Target, a CxxH/CxxC protein from Brevibacillus (possibly one domain of it): MKNEDAKERTLRIQGKDVELQAGFPVVVSCMEDVEVAIDEYVDQYETAPDTFRRADVEDETVPHVCGECGGTGEIVLLKEKGM

Starting design, a 75-residue minibinder: ESREERRERRLARLAGGDAAAEAYRDMLREPLARVAGRPPETITPESVVDMLRSMTVEQNKEVFRIYAEMNIRAA

Predicted structure:
Amino acid sequence: MKNEDAKERTLRIQGKDVELQAGFPVVVSCMEDVEVAIDEYVDQYETAPDTFRRADVEDETVPHVCGECGGTGEIVLLKEKGM
Amino acid sequence: ESREERRERRLARLAGGDAAAEAYRDMLREPLARVAGRPPETITPESVVDMLRSMTVEQNKEVFRIYAEMNIRAA
């Protein structure tokens, strides 16, 4: 179980530092389930998530598999700070 | 949960009057325009729910795929 109240988290995406908004998780989906993943993100966190390609995310703590079906993770949903 | 149940929950969410519903409608405007073959400026917030309701299941999925792809274009 991880400490979810850690302060700010920054991910490296396509060579840029992307600072994450505290309180909003990082979620991974495959393209088949991206519709579901986005709906659930909006429903739970009341915001439209930012999307990135998993292959562009340079952080191994971000899952490589879809949170819906366990298949290959293709899309990363997150909320960038200030967005 | 069935696809129909998820669709109804999505439509109810999009019909809301709060800031979250507004943001959700705004995120879908350009994807909706692409699937509908219309300029994005013709998509009003009021029409988003009706457009999604009139679209097929596959068109609805395409709307969300386009949203995801718009954000993940190479920087």

The site centres on a helical stretch of the target, where hydrophobic Met31, Val34, Val36, Ile38 and Val42 lie among acidic Glu35, Asp39 and Asp43. It continues through a loop, Glu46 to Pro49, onto strand residues Asp50, Thr51, Phe52 and Ile75. All structures and binding outcomes described here are computed, not measured. Below, target residues are marked as such, and all others belong to the binder. Each variant is made from, and compared with, the working design, meaning the best design so far.

Variant 1 changes Tyr24 to Phe and Asn71 to Leu. Tyr24, in helix 2, hydrogen-bonds to target Asp39 and rests against target Val42, while loop residue Asn71 grazes target Pro49 and Thr51. The change seems to hurt predicted binding badly. No reliable complex emerges. Loss of the hydroxyl that bonds to the carboxylate is a plausible cause, though Leu71 may contribute.

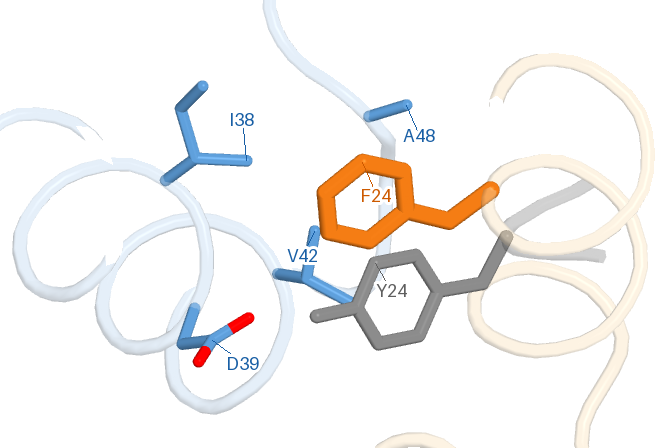
Tyr24 to Phe near target Ile38, Asp39, Val42 and Ala48, with the old side chain gray, the new one orange and target residues blue. Each close-up shows one of several predicted models, with close polar atoms joined by dashes; the text goes by what most predictions agree on, which may be fewer bonds.

Variant 2 changes Tyr67 to Phe and the lightly engaged Asn71 to Ser. Tyr67, in helix 4, lies against target Ile38 and Thr51 and hydrogen-bonds to the backbone of target Pro49. Relative to the working design, the pair makes the predicted interaction much weaker. The binder's placement becomes uncertain. Phe keeps the ring but cannot make the hydrogen bond, a possible explanation that cannot be separated from the effect of Ser71.

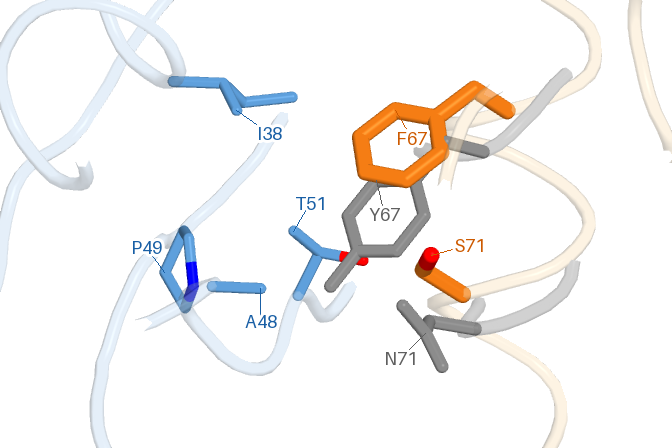
Tyr67 to Phe and Asn71 to Ser, with target Ile38, Ala48, Pro49 and Thr51.

Variant 3 changes Arg13 to Met and Phe64 to Asn. Arg13, in helix 1, contacts target Asp43, and Phe64, in helix 4, covers target Glu35 and Ile38. In short, much worse binding is predicted. No convincing arrangement is found, perhaps because one mutation removes a charge beside an acid and the other a broad hydrophobic surface.

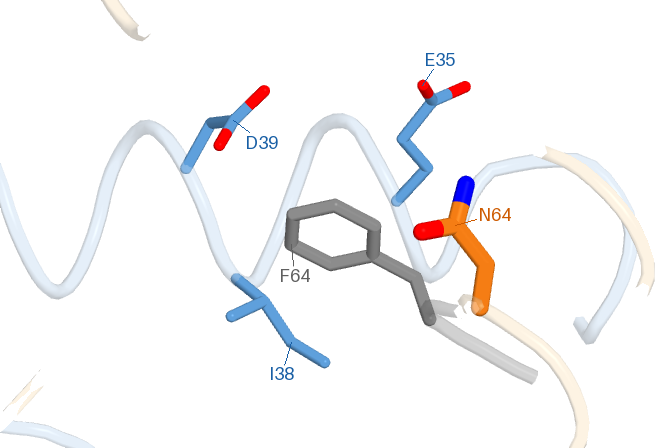
Phe64 to Asn, overlaid on the working design's pose, with target Glu35, Ile38 and Asp39.

Variant 4 changes Arg13, beside target Asp43, to Ile, and Ile72 to Thr. Ile72 sits in the loop after helix 4, against target Phe52 and Arg53. These mutations appear very damaging to modelled binding. The binder has no well-defined position, which could reflect the lost charge, the smaller and more polar loop residue, or both.

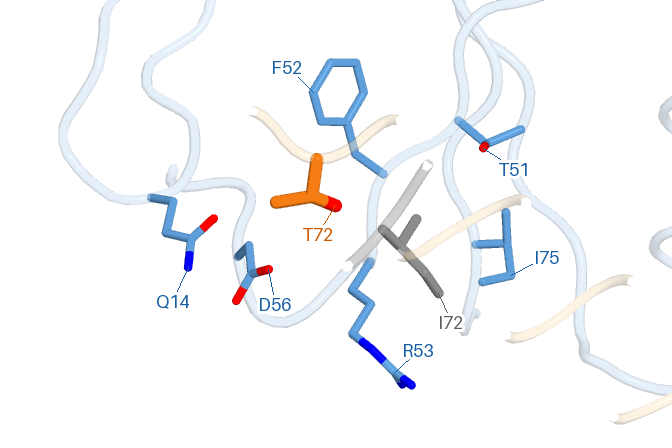
Ile72 to Thr, with target Thr51, Phe52, Arg53 and Ile75.

Variant 5 changes Arg10 to His. From helix 1, Arg10 forms salt bridges with target Glu35 and Asp39. Compared with the working design, the mutation weakens the computed interaction. The bound geometry is uncertain, but His is shorter and mostly neutral, so it probably cannot span these acids.

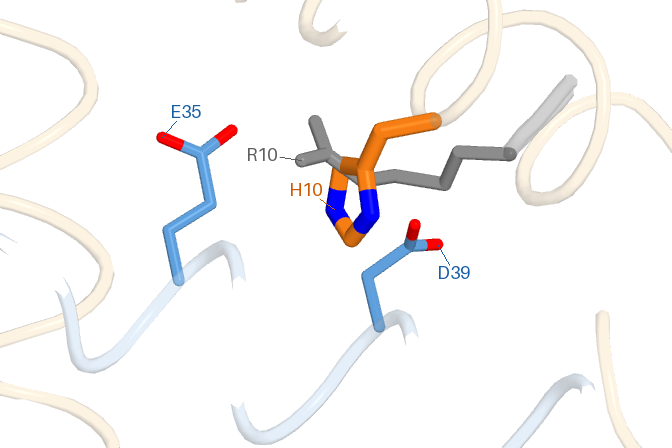
Arg10 to His, with target Glu35 and Asp39.

Variant 6 changes Tyr24 to Leu and Asn60 to Arg. Tyr24 engages target Asp39 and Val42, while Asn60, in helix 4, only brushes target Glu35. The prediction in brief is worse binding. Leu24 meets target Ile38 and Arg60 forms a salt bridge with target Glu35, but the tyrosine's contacts disappear and Met27 leaves target Ala48. The gains may not repay these losses, or Arg60 may itself be unfavorable.

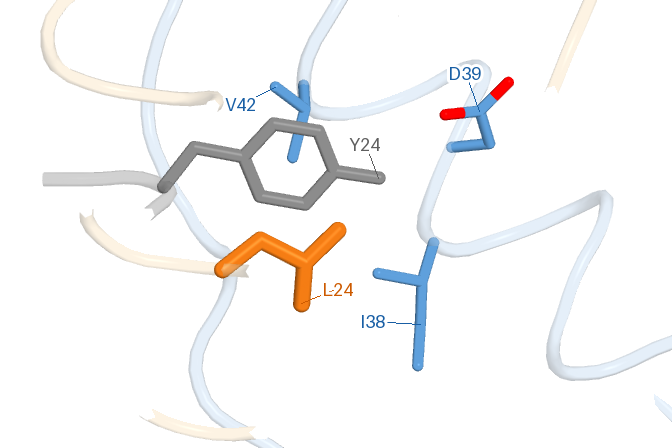
Tyr24 to Leu, with target Ile38, Asp39 and Val42.

Variant 7 changes only Asn60, at the fringe of target Glu35, to Val. The change seems to help predicted binding, and this variant becomes the working design. Val60 is just as marginal a contact. Elsewhere, Arg3 and Arg9 gain salt bridges to target Glu35 and Asp43, respectively, and Ile72 gains a backbone hydrogen bond to target Thr51, against which Tyr67 no longer packs. The benefit is probably indirect.

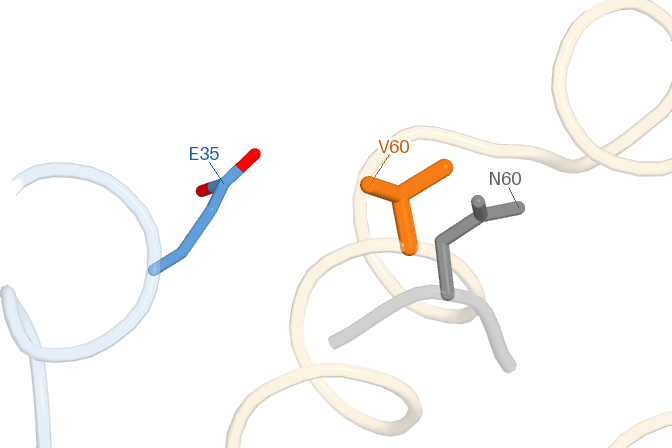
Asn60 to Val, with target Glu35.

Variant 8 changes Ala68 to Leu and Glu69 to Arg, both in helix 4. The Ala68 backbone hydrogen-bonds to target Thr51, and Glu69 pairs with target Arg53. Against the working design, the mutations make the modelled interaction weaker. Leu68 reaches target Met31, Val34, Thr51 and Ile75, and Arg13 meets target Asp39, but Arg69 finds no lasting partner. Hydrogen bonds from Tyr67 to target Pro49 and from Ile72 to target Thr51 vanish. Added bulk may unseat the helix, and the charge reversal may also be costly.

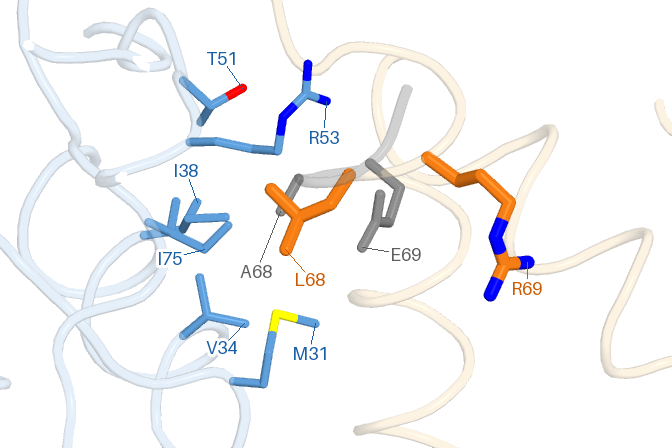
Ala68 to Leu and Glu69 to Arg, with target Met31, Val34, Thr51, Arg53 and Ile75.

Variant 9 changes Arg6 to Lys and Ala75 to Ile. Arg6, in helix 1, touches target Val36 and pairs with target Glu40, while terminal Ala75 touches target Ile13. In short, binding is expected to be much worse. Lys6 keeps those contacts and adds a salt bridge to target Glu68. Ile75 adds packing against target Lys16 and Phe52 and backbone hydrogen bonds to target Gln14 and Lys16. These gains do not explain the result. It may matter more that Ala20 leaves target Glu46 and Tyr67 loses its bond to target Pro49.

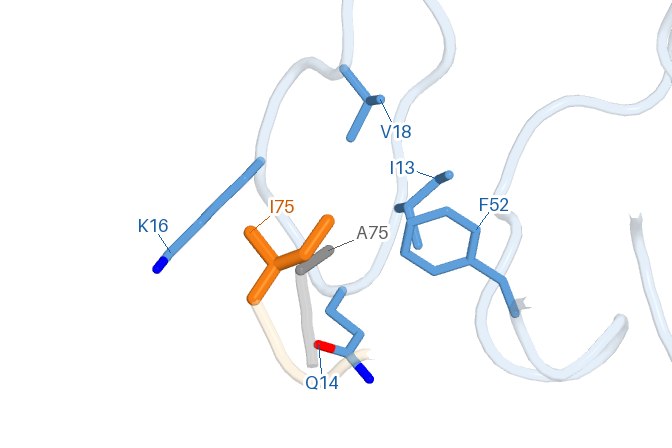
Ala75 to Ile, with target Ile13, Gln14, Lys16 and Phe52.

Variant 10 changes Pro39 to Ser and Lys61 to Gln. Pro39 lies in a loop without persistent target contact, and Lys61, in helix 4, forms a salt bridge with target Glu32. The pair appears to improve computed binding and is carried forward. Ser39 stays off the interface, and Gln61 merely skims target Glu35. Tyr24 gains target Ile38, while Tyr67 gains packing and a backbone hydrogen bond at target Thr51. Arg3 loses its salt bridge and Ile72 its backbone bond. Better seating of the tyrosines may be responsible, though neither mutation can be credited alone.

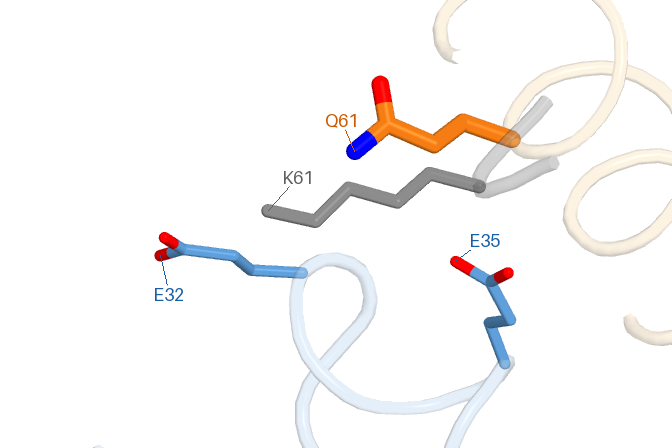
Lys61 to Gln, with target Glu32 and Glu35.

Variant 11 changes Tyr24 to Ile and Phe64 to Ala. Both rings lie against target Ile38, with Tyr24 also engaging target Asp39 and Val42, and Phe64 target Glu35. Relative to the working design, the predicted interaction is far weaker. No dependable pose remains, plausibly because both rings are stripped from the same hydrophobic patch.

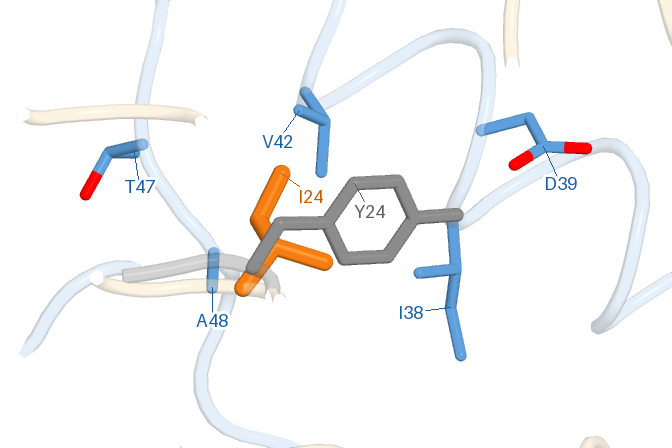
Tyr24 to Ile, overlaid on the working design's pose, with target Ile38, Asp39 and Val42.

Variant 12 changes Arg10 to Phe and Ile72 to Leu. Arg10 bridges target Glu35 and Asp39, and Ile72 leans on target Arg53. The prediction in brief is much poorer binding. The complex cannot be modelled with confidence. An uncharged ring should suit the acids poorly, but Leu72 may share the blame.

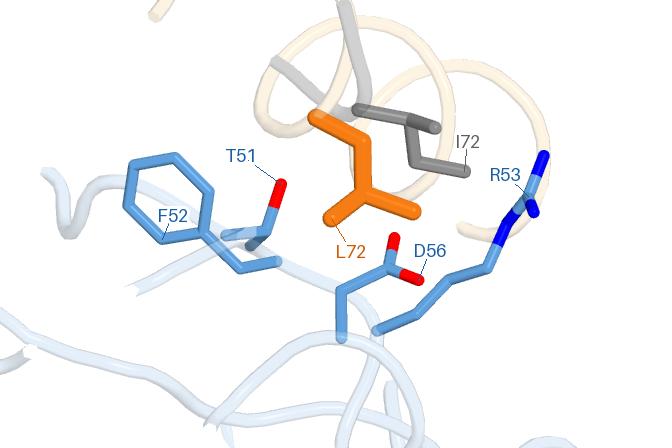
Ile72 to Leu, overlaid on the working design's pose, with target Thr51, Phe52, Arg53 and Asp56.

Variant 13 changes Arg13, now salt-bridged to target Asp43, to Tyr. This mutation alone seems to hurt modelled binding severely. The binder is no longer reliably placed, suggesting that a flexible, positive side chain fits this acidic end of the target helix better than a rigid ring.

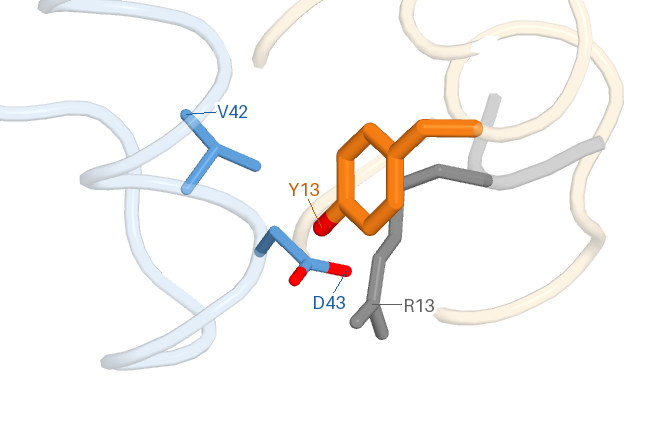
Arg13 to Tyr, with target Val42 and Asp43.

Variant 14 changes Val48 to Ala and Ile72 to Leu. Val48, in helix 3, has no stable target contact, while Ile72 touches target Arg53. Compared with the working design, the pair greatly weakens the computed interaction. Leu72 spreads over target Thr51, Phe52, Arg53 and Ile75, but Tyr67 loses target Thr51, Tyr24 loses target Ile38, and Asp18 approaches the like-charged target Glu46. Either a reshaped loop contact or looser internal packing could underlie this rearrangement.

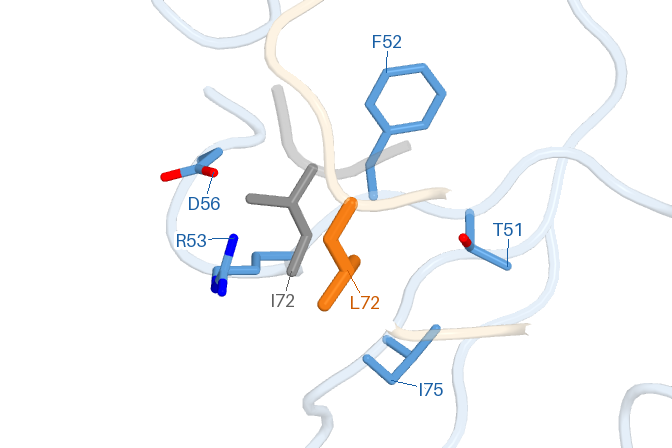
Ile72 to Leu, with target Thr51, Phe52, Arg53 and Ile75.

Variant 15 changes Phe64, which covers target Glu35 and Ile38, to Arg. In short, far worse binding is predicted. No trustworthy pose results. Despite the nearby acids, this position apparently needs hydrophobic packing more than positive charge.

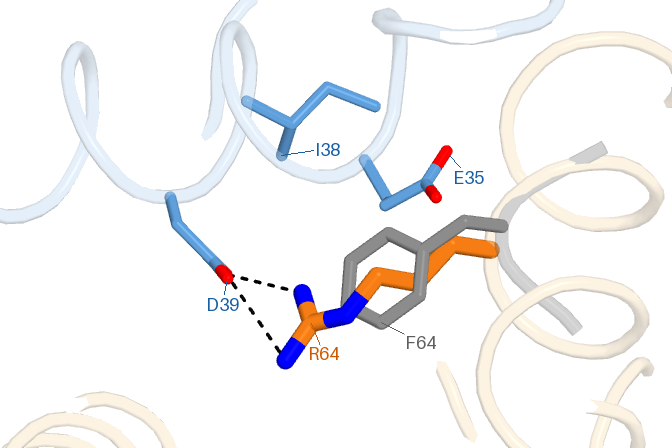
Phe64 to Arg, with target Glu35, Ile38 and Asp39.

Variant 16 changes Tyr67 to Leu and Glu69 to Val. Tyr67 contacts target Ile38 and hydrogen-bonds to target Pro49 and Thr51, whereas Glu69 now only grazes target Met31 and Thr51. The change appears to harm predicted binding greatly. Leu67 retains only target Ile38, and Val69 scarcely reaches target Arg53. The lost ties to the target's loop and strand are a likely cause, although Val69 is not tested separately.

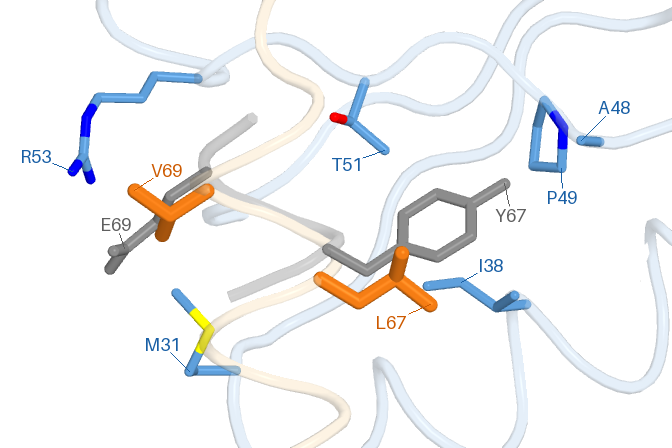
Tyr67 to Leu and Glu69 to Val, with target Met31, Ile38, Pro49, Thr51 and Arg53.

Variant 17 changes Met27 to His and Asn71 to Pro. Met27, in helix 2, rests on target Ala48, and Asn71 brushes target Asp50, Thr51 and Phe52. Relative to the working design, the mutations strengthen the modelled interaction, and both are kept. His27 holds the same partner, Pro71 remains peripheral, and Ile72 leaves target Arg53. The contacts do not explain the gain, though proline might stiffen the loop.

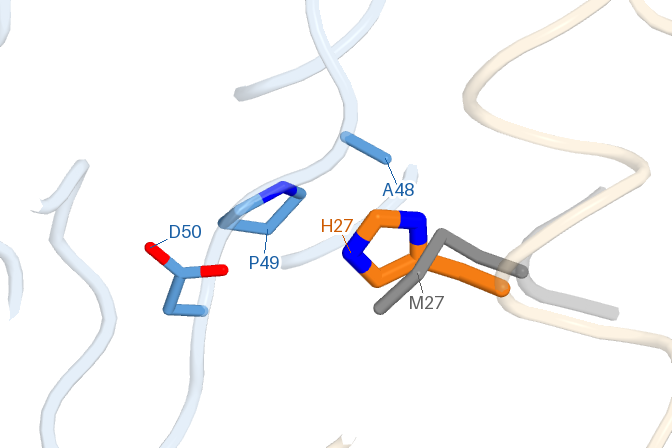
Met27 to His, with target Ala48, Pro49 and Asp50.

Variant 18 changes Arg6 to Val and Tyr67 to Leu. Arg6 lies along target Val36, and Tyr67 links target Ile38, Pro49 and Thr51. The prediction in brief is much weaker binding. The docking is uncertain, consistent with a need for the tyrosine, although shortening residue 6 may add to the damage.

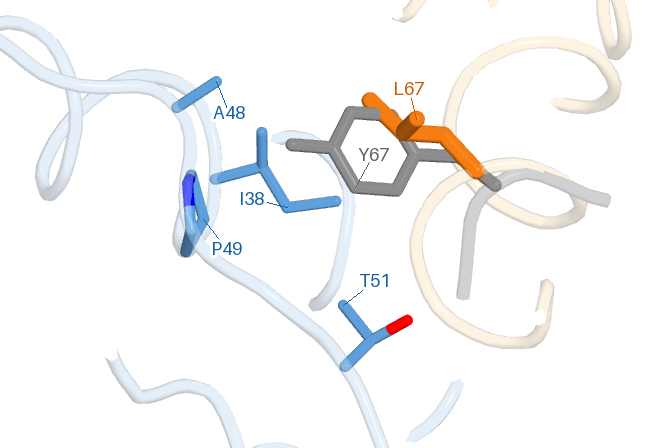
Tyr67 to Leu, overlaid on the working design's pose, with target Ile38, Ala48, Pro49 and Thr51.

Variant 19 changes Arg13 to Ala and Val60 to Leu. Arg13 now rests against target Val42, and Val60 lightly touches target Glu35. The pair seems to hurt computed binding badly. Ala13 has no lasting contact, Leu60 stays marginal, and the binder shifts on the target. Losing the long arginine may remove a support, though an effect of Leu60 is not excluded.

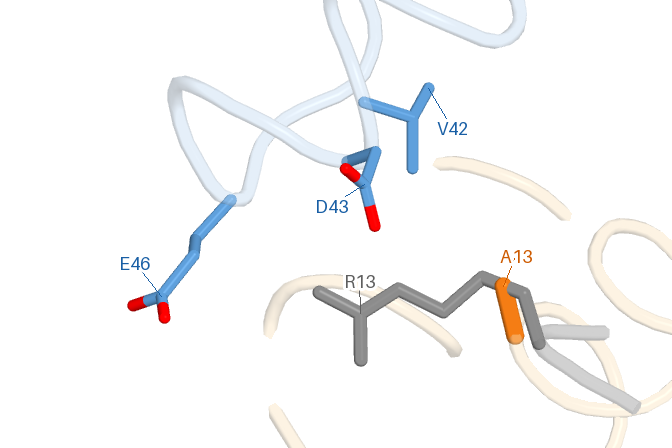
Arg13 to Ala, with target Val42, Asp43 and Glu46.

The best design overall is variant 17, which carries Met27 to His, Pro39 to Ser, Asn60 to Val, Lys61 to Gln and Asn71 to Pro. It is predicted to bind far better than the starting design, and its interface is modelled with confidence.

Final design: ESREERRERRLARLAGGDAAAEAYRDHLREPLARVAGRSPETITPESVVDMLRSMTVEQVQEVFRIYAEMPIRAA

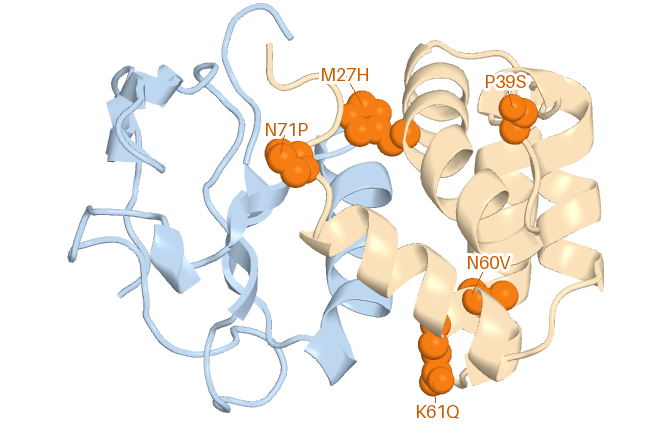
The final complex, with the target pale blue, the binder pale orange and side chains that differ from the start as orange spheres.

The predictions favor an aromatic cluster around target Ile38, made of Tyr24, Phe64 and Tyr67, with the tyrosine hydroxyls reaching target Asp39 and the backbone of target Pro49. Alongside it, they favor long, positive side chains on helix 1: Arg10 between target Glu35 and Asp39, and Arg9 and Arg13 near target Asp43 and Val42. Small Ala68 fits against target Met31, Val34 and Ile75 while its backbone bonds to target Thr51. Single mutations support Arg10, Arg13 and Phe64 directly, whereas the other assignments rest on paired mutations or modelled contacts.

The predicted gains come from the periphery, through Val60 alone, Ser39 with Gln61, and His27 with Pro71. The predictions disfavor removing the central rings or their hydroxyls, neutralizing Arg10 or Arg13, and placing arginine at position 64. They also caution against seeking extra contact at positions 68, 72 and 75, since the variants that gain it lose hydrogen bonds from Tyr67 and are expected to bind less well.